# Shaping a helical minibinder against ribosomal protein bL12

How can a small protein cover a greasy surface while also accommodating the charges around it? That is the problem posed by the bacterial large ribosomal subunit protein bL12. Its helices present leucines, isoleucines and valines, which favor burial, beside lysines and glutamates, which need water or a polar partner.

The target sequence: MTIDEIIEAIEKLTVSELAELVKKLEDKFGVTAAAPVAVAAAPVAGAAAGAAQEEKTEFDVVLKSFGQNKIQVIKVVREITGLGLKEAKDLVEKAGSPDAVIKSGVSKEEAEEIKKKLEEAGAEVELK

The starting binder, 63 residues with two helices: SPEKRMTLMILEAMLKRAMELIPETQEALRRDPERRREYEEMLRFLYNLALRIMAIHDTVESQ

Here is the predicted structure of the unmutated complex.
């Protein structure tokens, strides 16, 4: 059975079947809900490493709303920030507050790219 | 490692499936409000499944 065949089978699972598979994988990898998720203990500079531009070129990407697809937004935030699941989830759940900063101190071009990715996931984003 | 990569691909497919089920369930709720409680419970369940899938993915990715 090829990996593509496995993926196609997964795409057809019912809720019940998906839940069973999740449980089996949790048991396999020792990820039961009570255990601390592998949260980034060393977040290392999701912060703006060296992006200073003239002209008010530093922007903060603030999440105003996660829209209709919160899970997709969480996934994109993890990809953008490198945060662990818990941290990304907590951040996305703050949507609308001034504390919901996805990234700060980035160039206009990077901020626009991040905004575009988040908006493609269904989020509403503000650049400050 | 090929095994890690395959596992991550499987988890990503699982997450995609959970995310497809969410809007399907929201549409079902819209069409059949008499069963609102059942659909709302299923949505909460699906949200939790997606988070659990992402937790496994994070764990596997960090290994």
């Amino acid at each position: 059975m090829t990996i593509d065949e496995i993926i196609e089978a997964i795409e057809k699972l019912t809720v019940s079947e998906l839940a069973e598979l999740v449980k089996k994988l949790e048991d396999k990898f020792g990820v039961t809900a009570a255990a601390p998720v592998a949260v980034a203990a060393a977040p290392v500079a999701g912060a703006a490493a060296g992006a200073a531009q003239e002209e008010k070129t530093e922007f903060d990407v603030v999440l105003k709303s996660f829209g209709q697809n919160k899970i997709q937004v969480i996934k994109v935030v993890r990809e953008i920030t490198g945060l662990g699941l818990k941290e990304a989830k907590d951040l996305v759940e703050k949507a609308g507050s001034p504390d919901a900063v996805i990234k700060s101190g980035v160039s206009k071009e990077e901020a626009e790219e991040i905004k575009k990715k988040l908006e493609e996931a269904g989020a509403e984003v503000e650049l400050k | 490692s090929p095994e890690k990569r395959m596992t991550l691909m499987i988890l990503e497919a699982m997450l995609k499936r959970a995310m497809e089920l969410i809007p399907e369930t929201q549409e079902a709720l819209r069409r059949d409000p008499e069963r609102r409680r059942e659909y709302e419970e299923m949505l909460r369940f699906l949200y939790n499944l997606a988070l659990r899938i992402m937790a496994i993915h994070d764990t596997v990715e960090s290994q």

All structures and outcomes here are computed by a model, and none is measured. Each step makes two substitutions in the baseline, the best design so far.

## 1. What does Arg17Met/Ile22Leu do?

Predicted binding is weaker. On the binder's first helix, Arg17 hydrogen-bonds to the backbone of target Glu11 and Leu13. Methionine rests against target Ile10 and Glu11 but cannot donate those bonds, a plausible cost. Binder position 22 has no lasting contact either way.

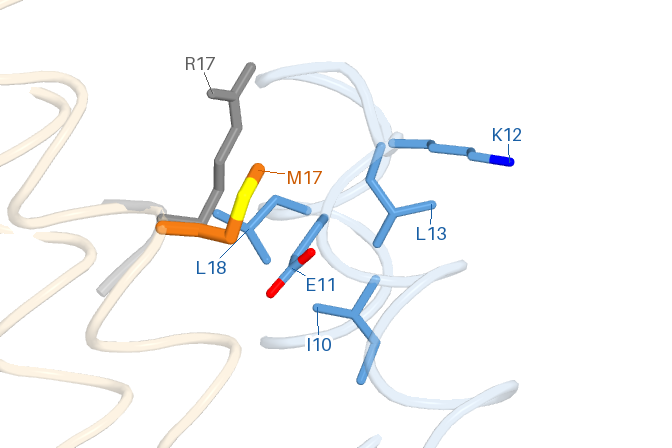
Arg17Met beside target Ile10, Glu11 and Leu13, with the old side chain gray, the new one orange and target residues blue. Only one of the repeated predictions is pictured each time, with dashes for its possible hydrogen bonds; the text follows the consensus of the predictions, so the two can differ.

## 2. How does Leu15Asp/Ile53Met fare?

The pair is predicted to destabilize the complex. Binder Leu15 only grazes the target, whereas Asp15 forms a salt bridge with target Arg78. On the binder's second helix, Met53 meets target Val22 as isoleucine does. However, the pose shifts and binder Met19 and Tyr47 leave target Ile71, which may outweigh the new bridge.

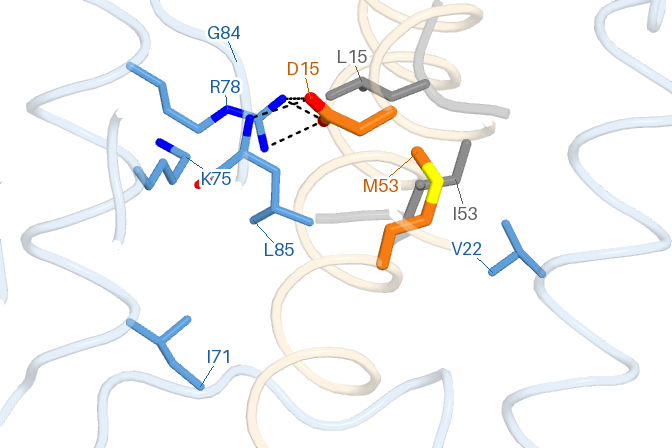
Leu15Asp/Ile53Met with target Val22, Ile71, Arg78 and Leu85.

## 3. Does Arg17Asn/Met54Leu help?

No, predicted binding weakens. Binder Asn17 keeps the backbone hydrogen bonds and adds one to target Ile10, but gives up contact with target Lys12. Binder Leu54 loses methionine's contact with target Ile71 and scarcely reaches Leu85. Poorer packing at either site could be responsible.

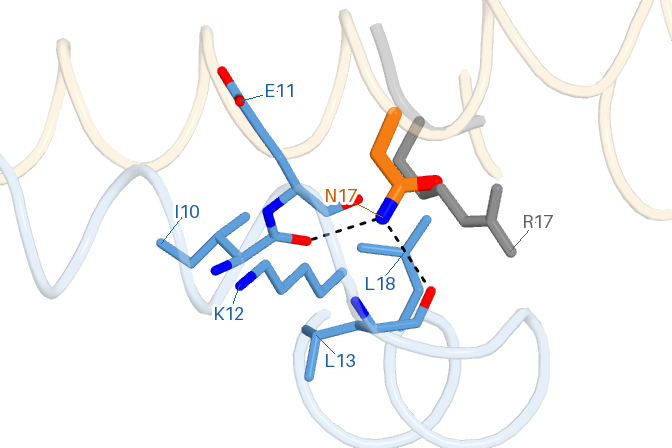
Arg17Asn with target Ile10, Glu11, Lys12 and Leu13.

## 4. What about Met14Leu/Asp58Asn?

The modelled complex is less stable. Binder Met14 reaches into a hydrophobic patch of target Ile10, Leu18, Leu21, Val22 and Leu25, and the shorter, branched leucine misses Val22 and Leu25. Neutralizing binder Asp58 removes its salt bridge with target Arg78, and the pose shifts. Either loss may matter.

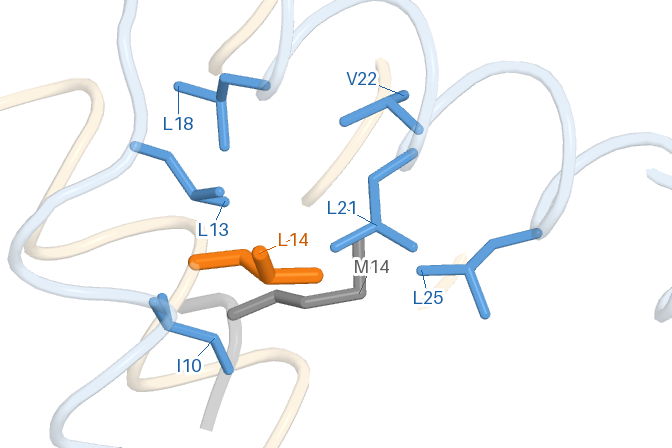
Met14Leu among target Ile10, Leu18, Leu21, Val22 and Leu25.

## 5. What comes of Pro23Asp/Gln26Glu?

Predicted binding is stronger, and this design becomes the baseline. Binder Pro23 has no lasting contact, while Asp23 forms a salt bridge with target Lys89. That attraction seems to outweigh the like charge of nearby target Glu93, though replacing proline may also suit the helix. Binder Glu26, like the glutamine it replaces, only brushes the target.

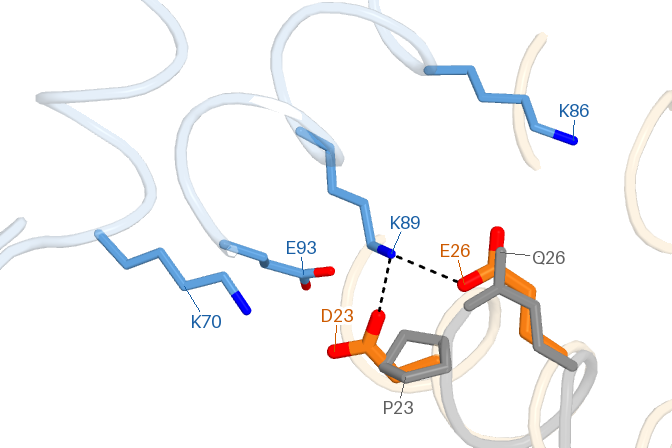
Pro23Asp/Gln26Glu near target Lys86, Lys89 and Glu93, with the old binder laid onto the new pose.

## 6. Does Lys16Arg/His57Gln make a difference?

It is predicted to stabilize the complex greatly, and both substitutions carry forward. Binder Arg16 retains lysine's salt bridge with target Glu11 and also lies against Ile71. Binder Gln57 hydrogen-bonds to target Lys75, which histidine hardly reaches here, and binder Glu12 gains a salt bridge to that lysine. The benefit may be shared among these contacts.

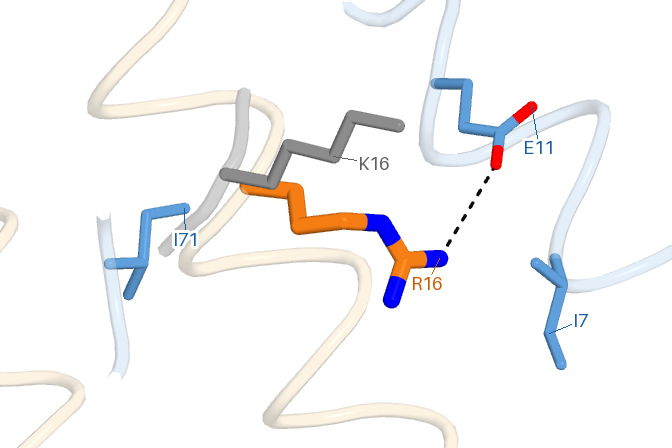
Lys16Arg with target Ile7, Glu11 and Ile71.

## 7. How does Arg17Gln/Ile53Phe compare?

Predicted binding falls. Binder Gln17 preserves the backbone hydrogen bonds, and Phe53 touches target Leu18 as well as Val22. But binder Met14 loses target Leu18, suggesting that the ring crowds its neighbor. Arginine's length or charge may also be missed.

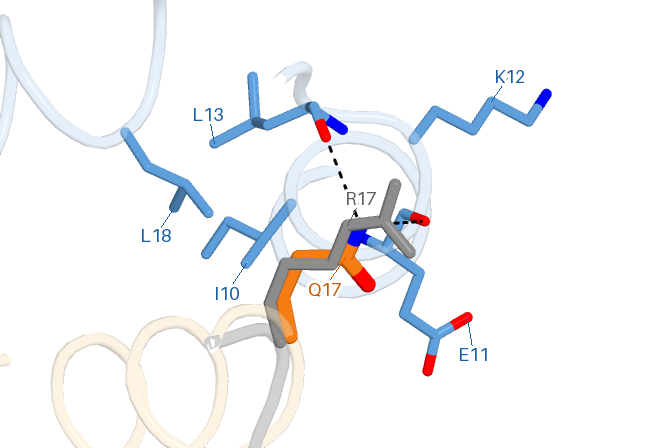
Arg17Gln with target Glu11, Lys12, Leu13 and Leu18.

## 8. What does Met19Phe/Ser62Ala do?

This pair is predicted to stabilize the complex and joins the baseline. Binder Met19 touches target Ile71 and Lys89, and phenylalanine extends that contact to Ile74 and Leu85. The broad ring probably fills this hydrophobic patch better, since binder position 62 makes no lasting contact before or after.

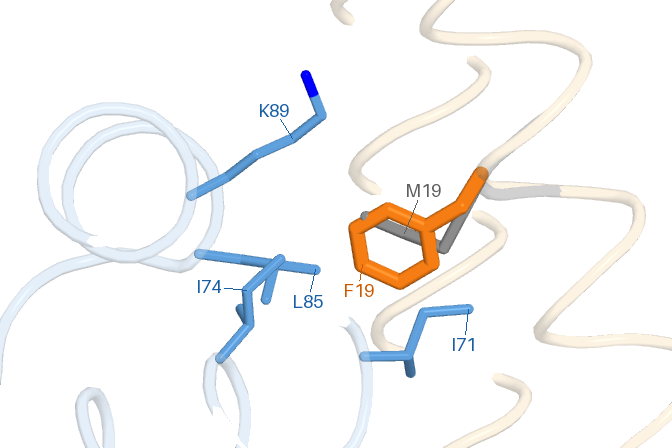
Met19Phe with target Ile71, Ile74, Leu85 and Lys89.

## 9. Does Glu20Tyr/Met54Phe help?

Predicted binding is about the same, so the baseline stays. Binder position 20 has little contact in either form. Binder Phe54 trades methionine's target partners, Lys75, Arg78 and Leu85, for Ile71, Ile74 and Lys89. Binder Leu15 and Arg16 lose target Ile71, so gains and losses appear to cancel.

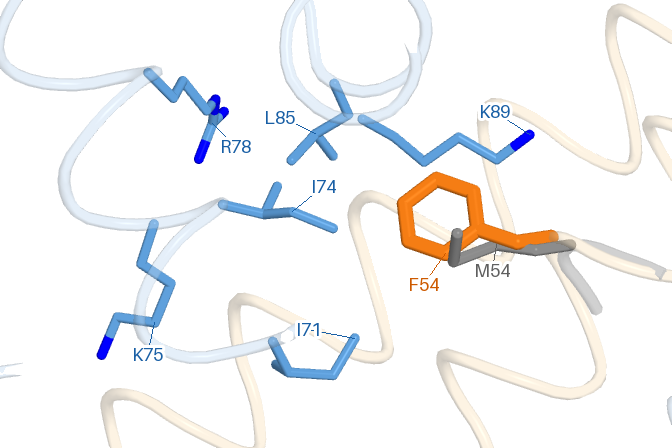
Met54Phe with target Ile71, Ile74, Lys75, Arg78, Leu85 and Lys89.

## 10. What happens with Pro2Glu/Gln57Glu?

Modelled stability is essentially unchanged, and neither substitution is kept. Binder Glu57 turns the hydrogen bond with target Lys75 into a salt bridge, while binder position 2 stays off the interface. The cost of drawing a charge out of water may offset the added attraction.

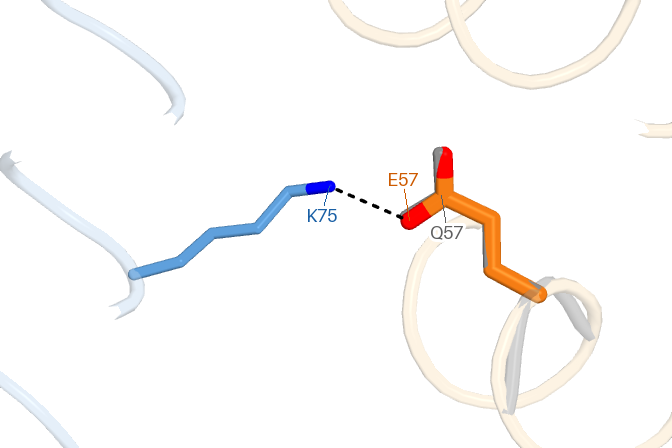
Gln57Glu beside target Lys75.

## 11. How does Phe19Ile/Tyr47Glu fare?

Predicted binding is much weaker. Binder Ile19 cannot match the ring's reach to target Ile74 and Leu85. Binder Tyr47 lies against target Leu85, Lys86 and Lys89, but glutamate keeps only Lys86. Stripping two aromatic rings from the same patch probably explains the drop.

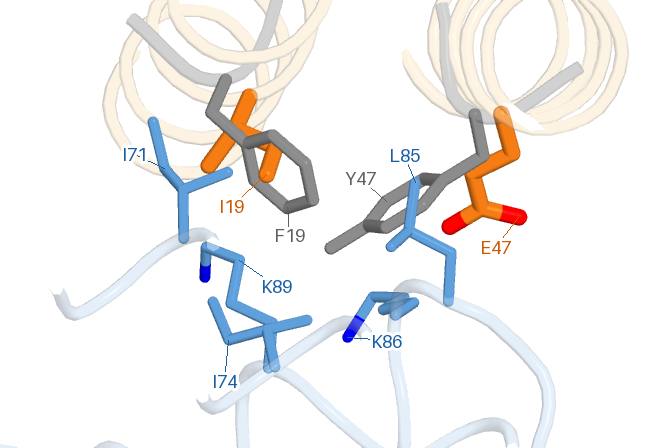
Phe19Ile/Tyr47Glu with target Ile71, Ile74, Leu85, Lys86 and Lys89.

## 12. What about Tyr47Lys/Leu51Lys?

These substitutions are predicted to destabilize the complex severely. Both binder positions leave target Leu85: Lys47 hydrogen-bonds to target Gln72, and Lys51 moves against target Ile71. Lost hydrophobic packing and added positive charge near a lysine-rich surface are both likely penalties.

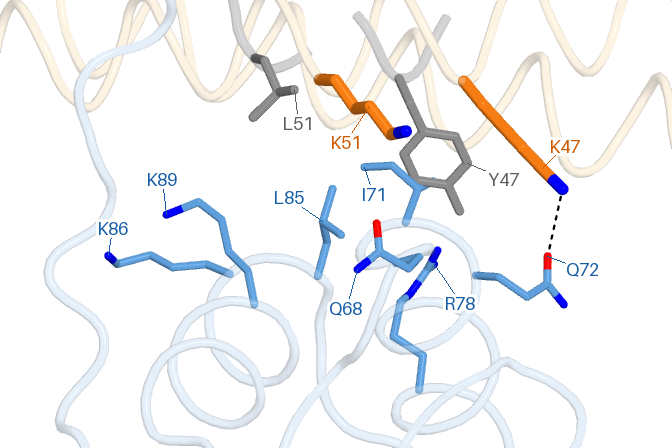
Tyr47Lys/Leu51Lys with target Ile71, Gln72, Leu85 and Lys89.

## 13. What comes of Phe19Met/Gln57His?

Restoring these two starting residues weakens predicted binding sharply. Binder Met19 retains target Lys89 but loses Ile71, Ile74 and Leu85. Binder His57 keeps the hydrogen bond to target Lys75, which points toward the missing phenyl ring as the larger cost, although the pair does not isolate it.

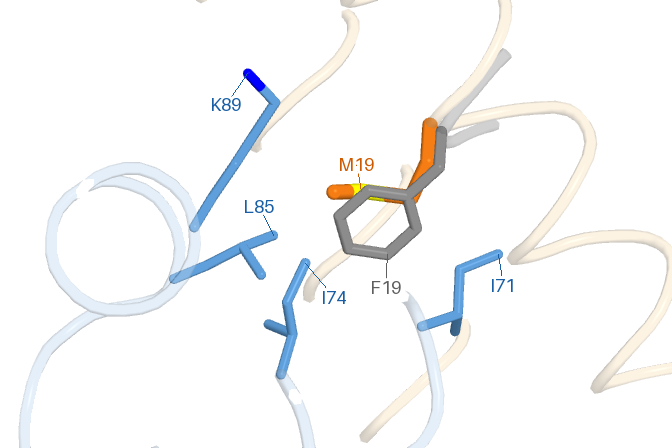
Phe19Met with target Ile71, Ile74, Leu85 and Lys89.

## 14. Does Leu15Asn/Arg16Leu make a difference?

The computed complex is far less stable. Binder Leu16 still touches target Ile71 but cannot form arginine's salt bridge with target Glu11. Polar Asn15 on the binder only skims target Ile71, where leucine sits against it. Both losses plausibly contribute.

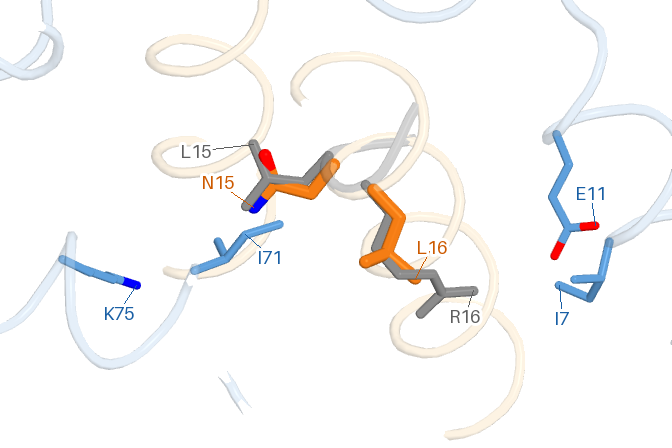
Leu15Asn/Arg16Leu with target Ile7, Glu11, Ile71 and Lys75.

## 15. How does Thr7Asp/Tyr47Asn compare?

Predicted binding drops steeply. Binder Asp7 stays against target Phe29, placing a charge beside a nonpolar ring. Binder Asn47 touches target Ile71 in place of Leu85, Lys86 and Lys89. A small amide seems a poor substitute for tyrosine's broad face, though the aspartate may share the blame.

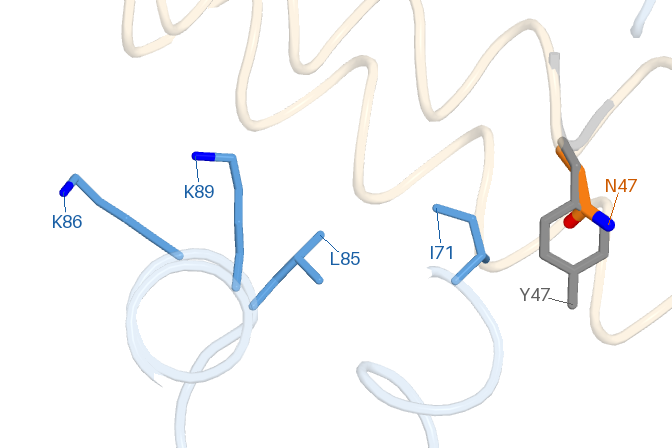
Tyr47Asn with target Ile71, Leu85, Lys86 and Lys89.

## 16. What does Arg16His/Gln57Trp do?

It is predicted to destabilize the complex. Binder His16 loses arginine's contacts with target Glu11 and Ile71. Binder Trp57 gives up the hydrogen bond to target Lys75 and settles against Lys86 and Lys89 in a shifted pose. The new packing apparently fails to repay the lost polar contacts.

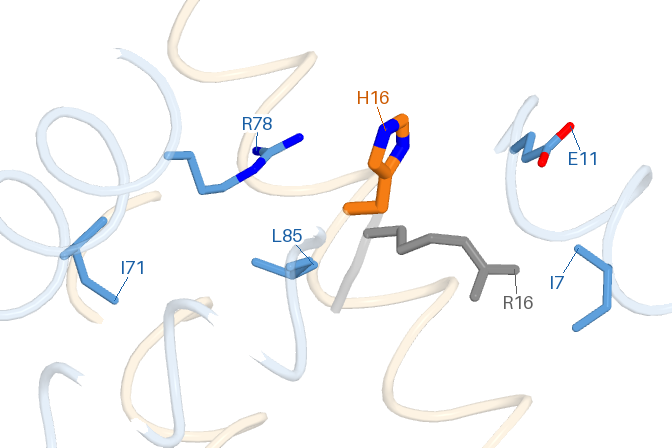
Arg16His with target Glu11, Ile71, Arg78 and Leu85.

## 17. What happens with Leu21His/Tyr47His?

Predicted binding is far weaker. In the baseline, binder Leu21 covers target Val15, and binder Tyr47 covers target Leu85, Lys86 and Lys89. Histidine may be too polar for these roles, but the variant cannot be placed reliably on the target, so its contacts offer no explanation.

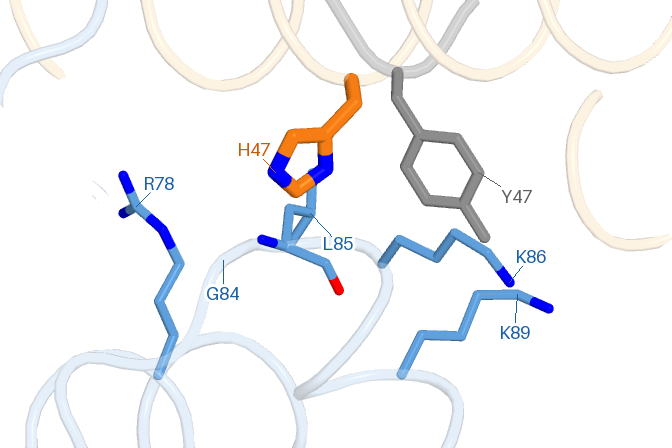
Tyr47His near target Leu85, Lys86 and Lys89, with the variant laid onto the baseline's pose.

## What does bL12 want from a binder?

The best design is the one from step 8, carrying Lys16Arg/Met19Phe/Pro23Asp/Gln26Glu/His57Gln/Ser62Ala. Its predicted binding is far stronger than the starting design's, and its interface is modelled with confidence.

Its sequence: SPEKRMTLMILEAMLRRAFELIDETEEALRRDPERRREYEEMLRFLYNLALRIMAIQDTVEAQ

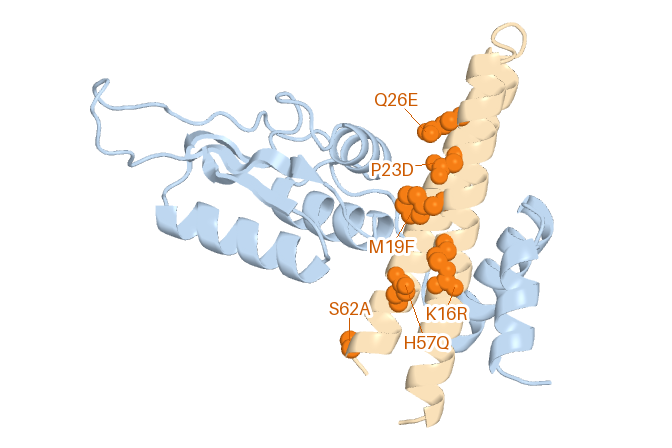
The final complex, with the target pale blue, the binder pale orange and side chains that differ from the start as orange spheres.

The predictions favor covering two hydrophobic patches. On the first, binder Ile10, Met14, Leu21, Phe45, Leu49 and Ile53 meet the target surface around Ile10, Val15, Leu18 and Val22. On the second, around target Ile71, Ile74 and Leu85, they favor large aromatic side chains, binder Phe19 and Tyr47, supported by nonpolar Leu15, Leu51 and Met54.

Around that core, the favored design matches polar partners. Binder Arg16 pairs with target Glu11, and binder Arg17 bonds to the neighboring target backbone. Acidic binder residues 23 and 26 pair with target Lys89, while glutamine or glutamate at binder position 57 engages target Lys75.

The predictions argue against shrinking those aromatic residues, putting polar or charged groups in place of hydrophobic packing, or replacing binder Arg16 or Arg17. A new salt bridge does not guarantee a gain. Because every step changes two residues, these preferences for individual positions remain inferences.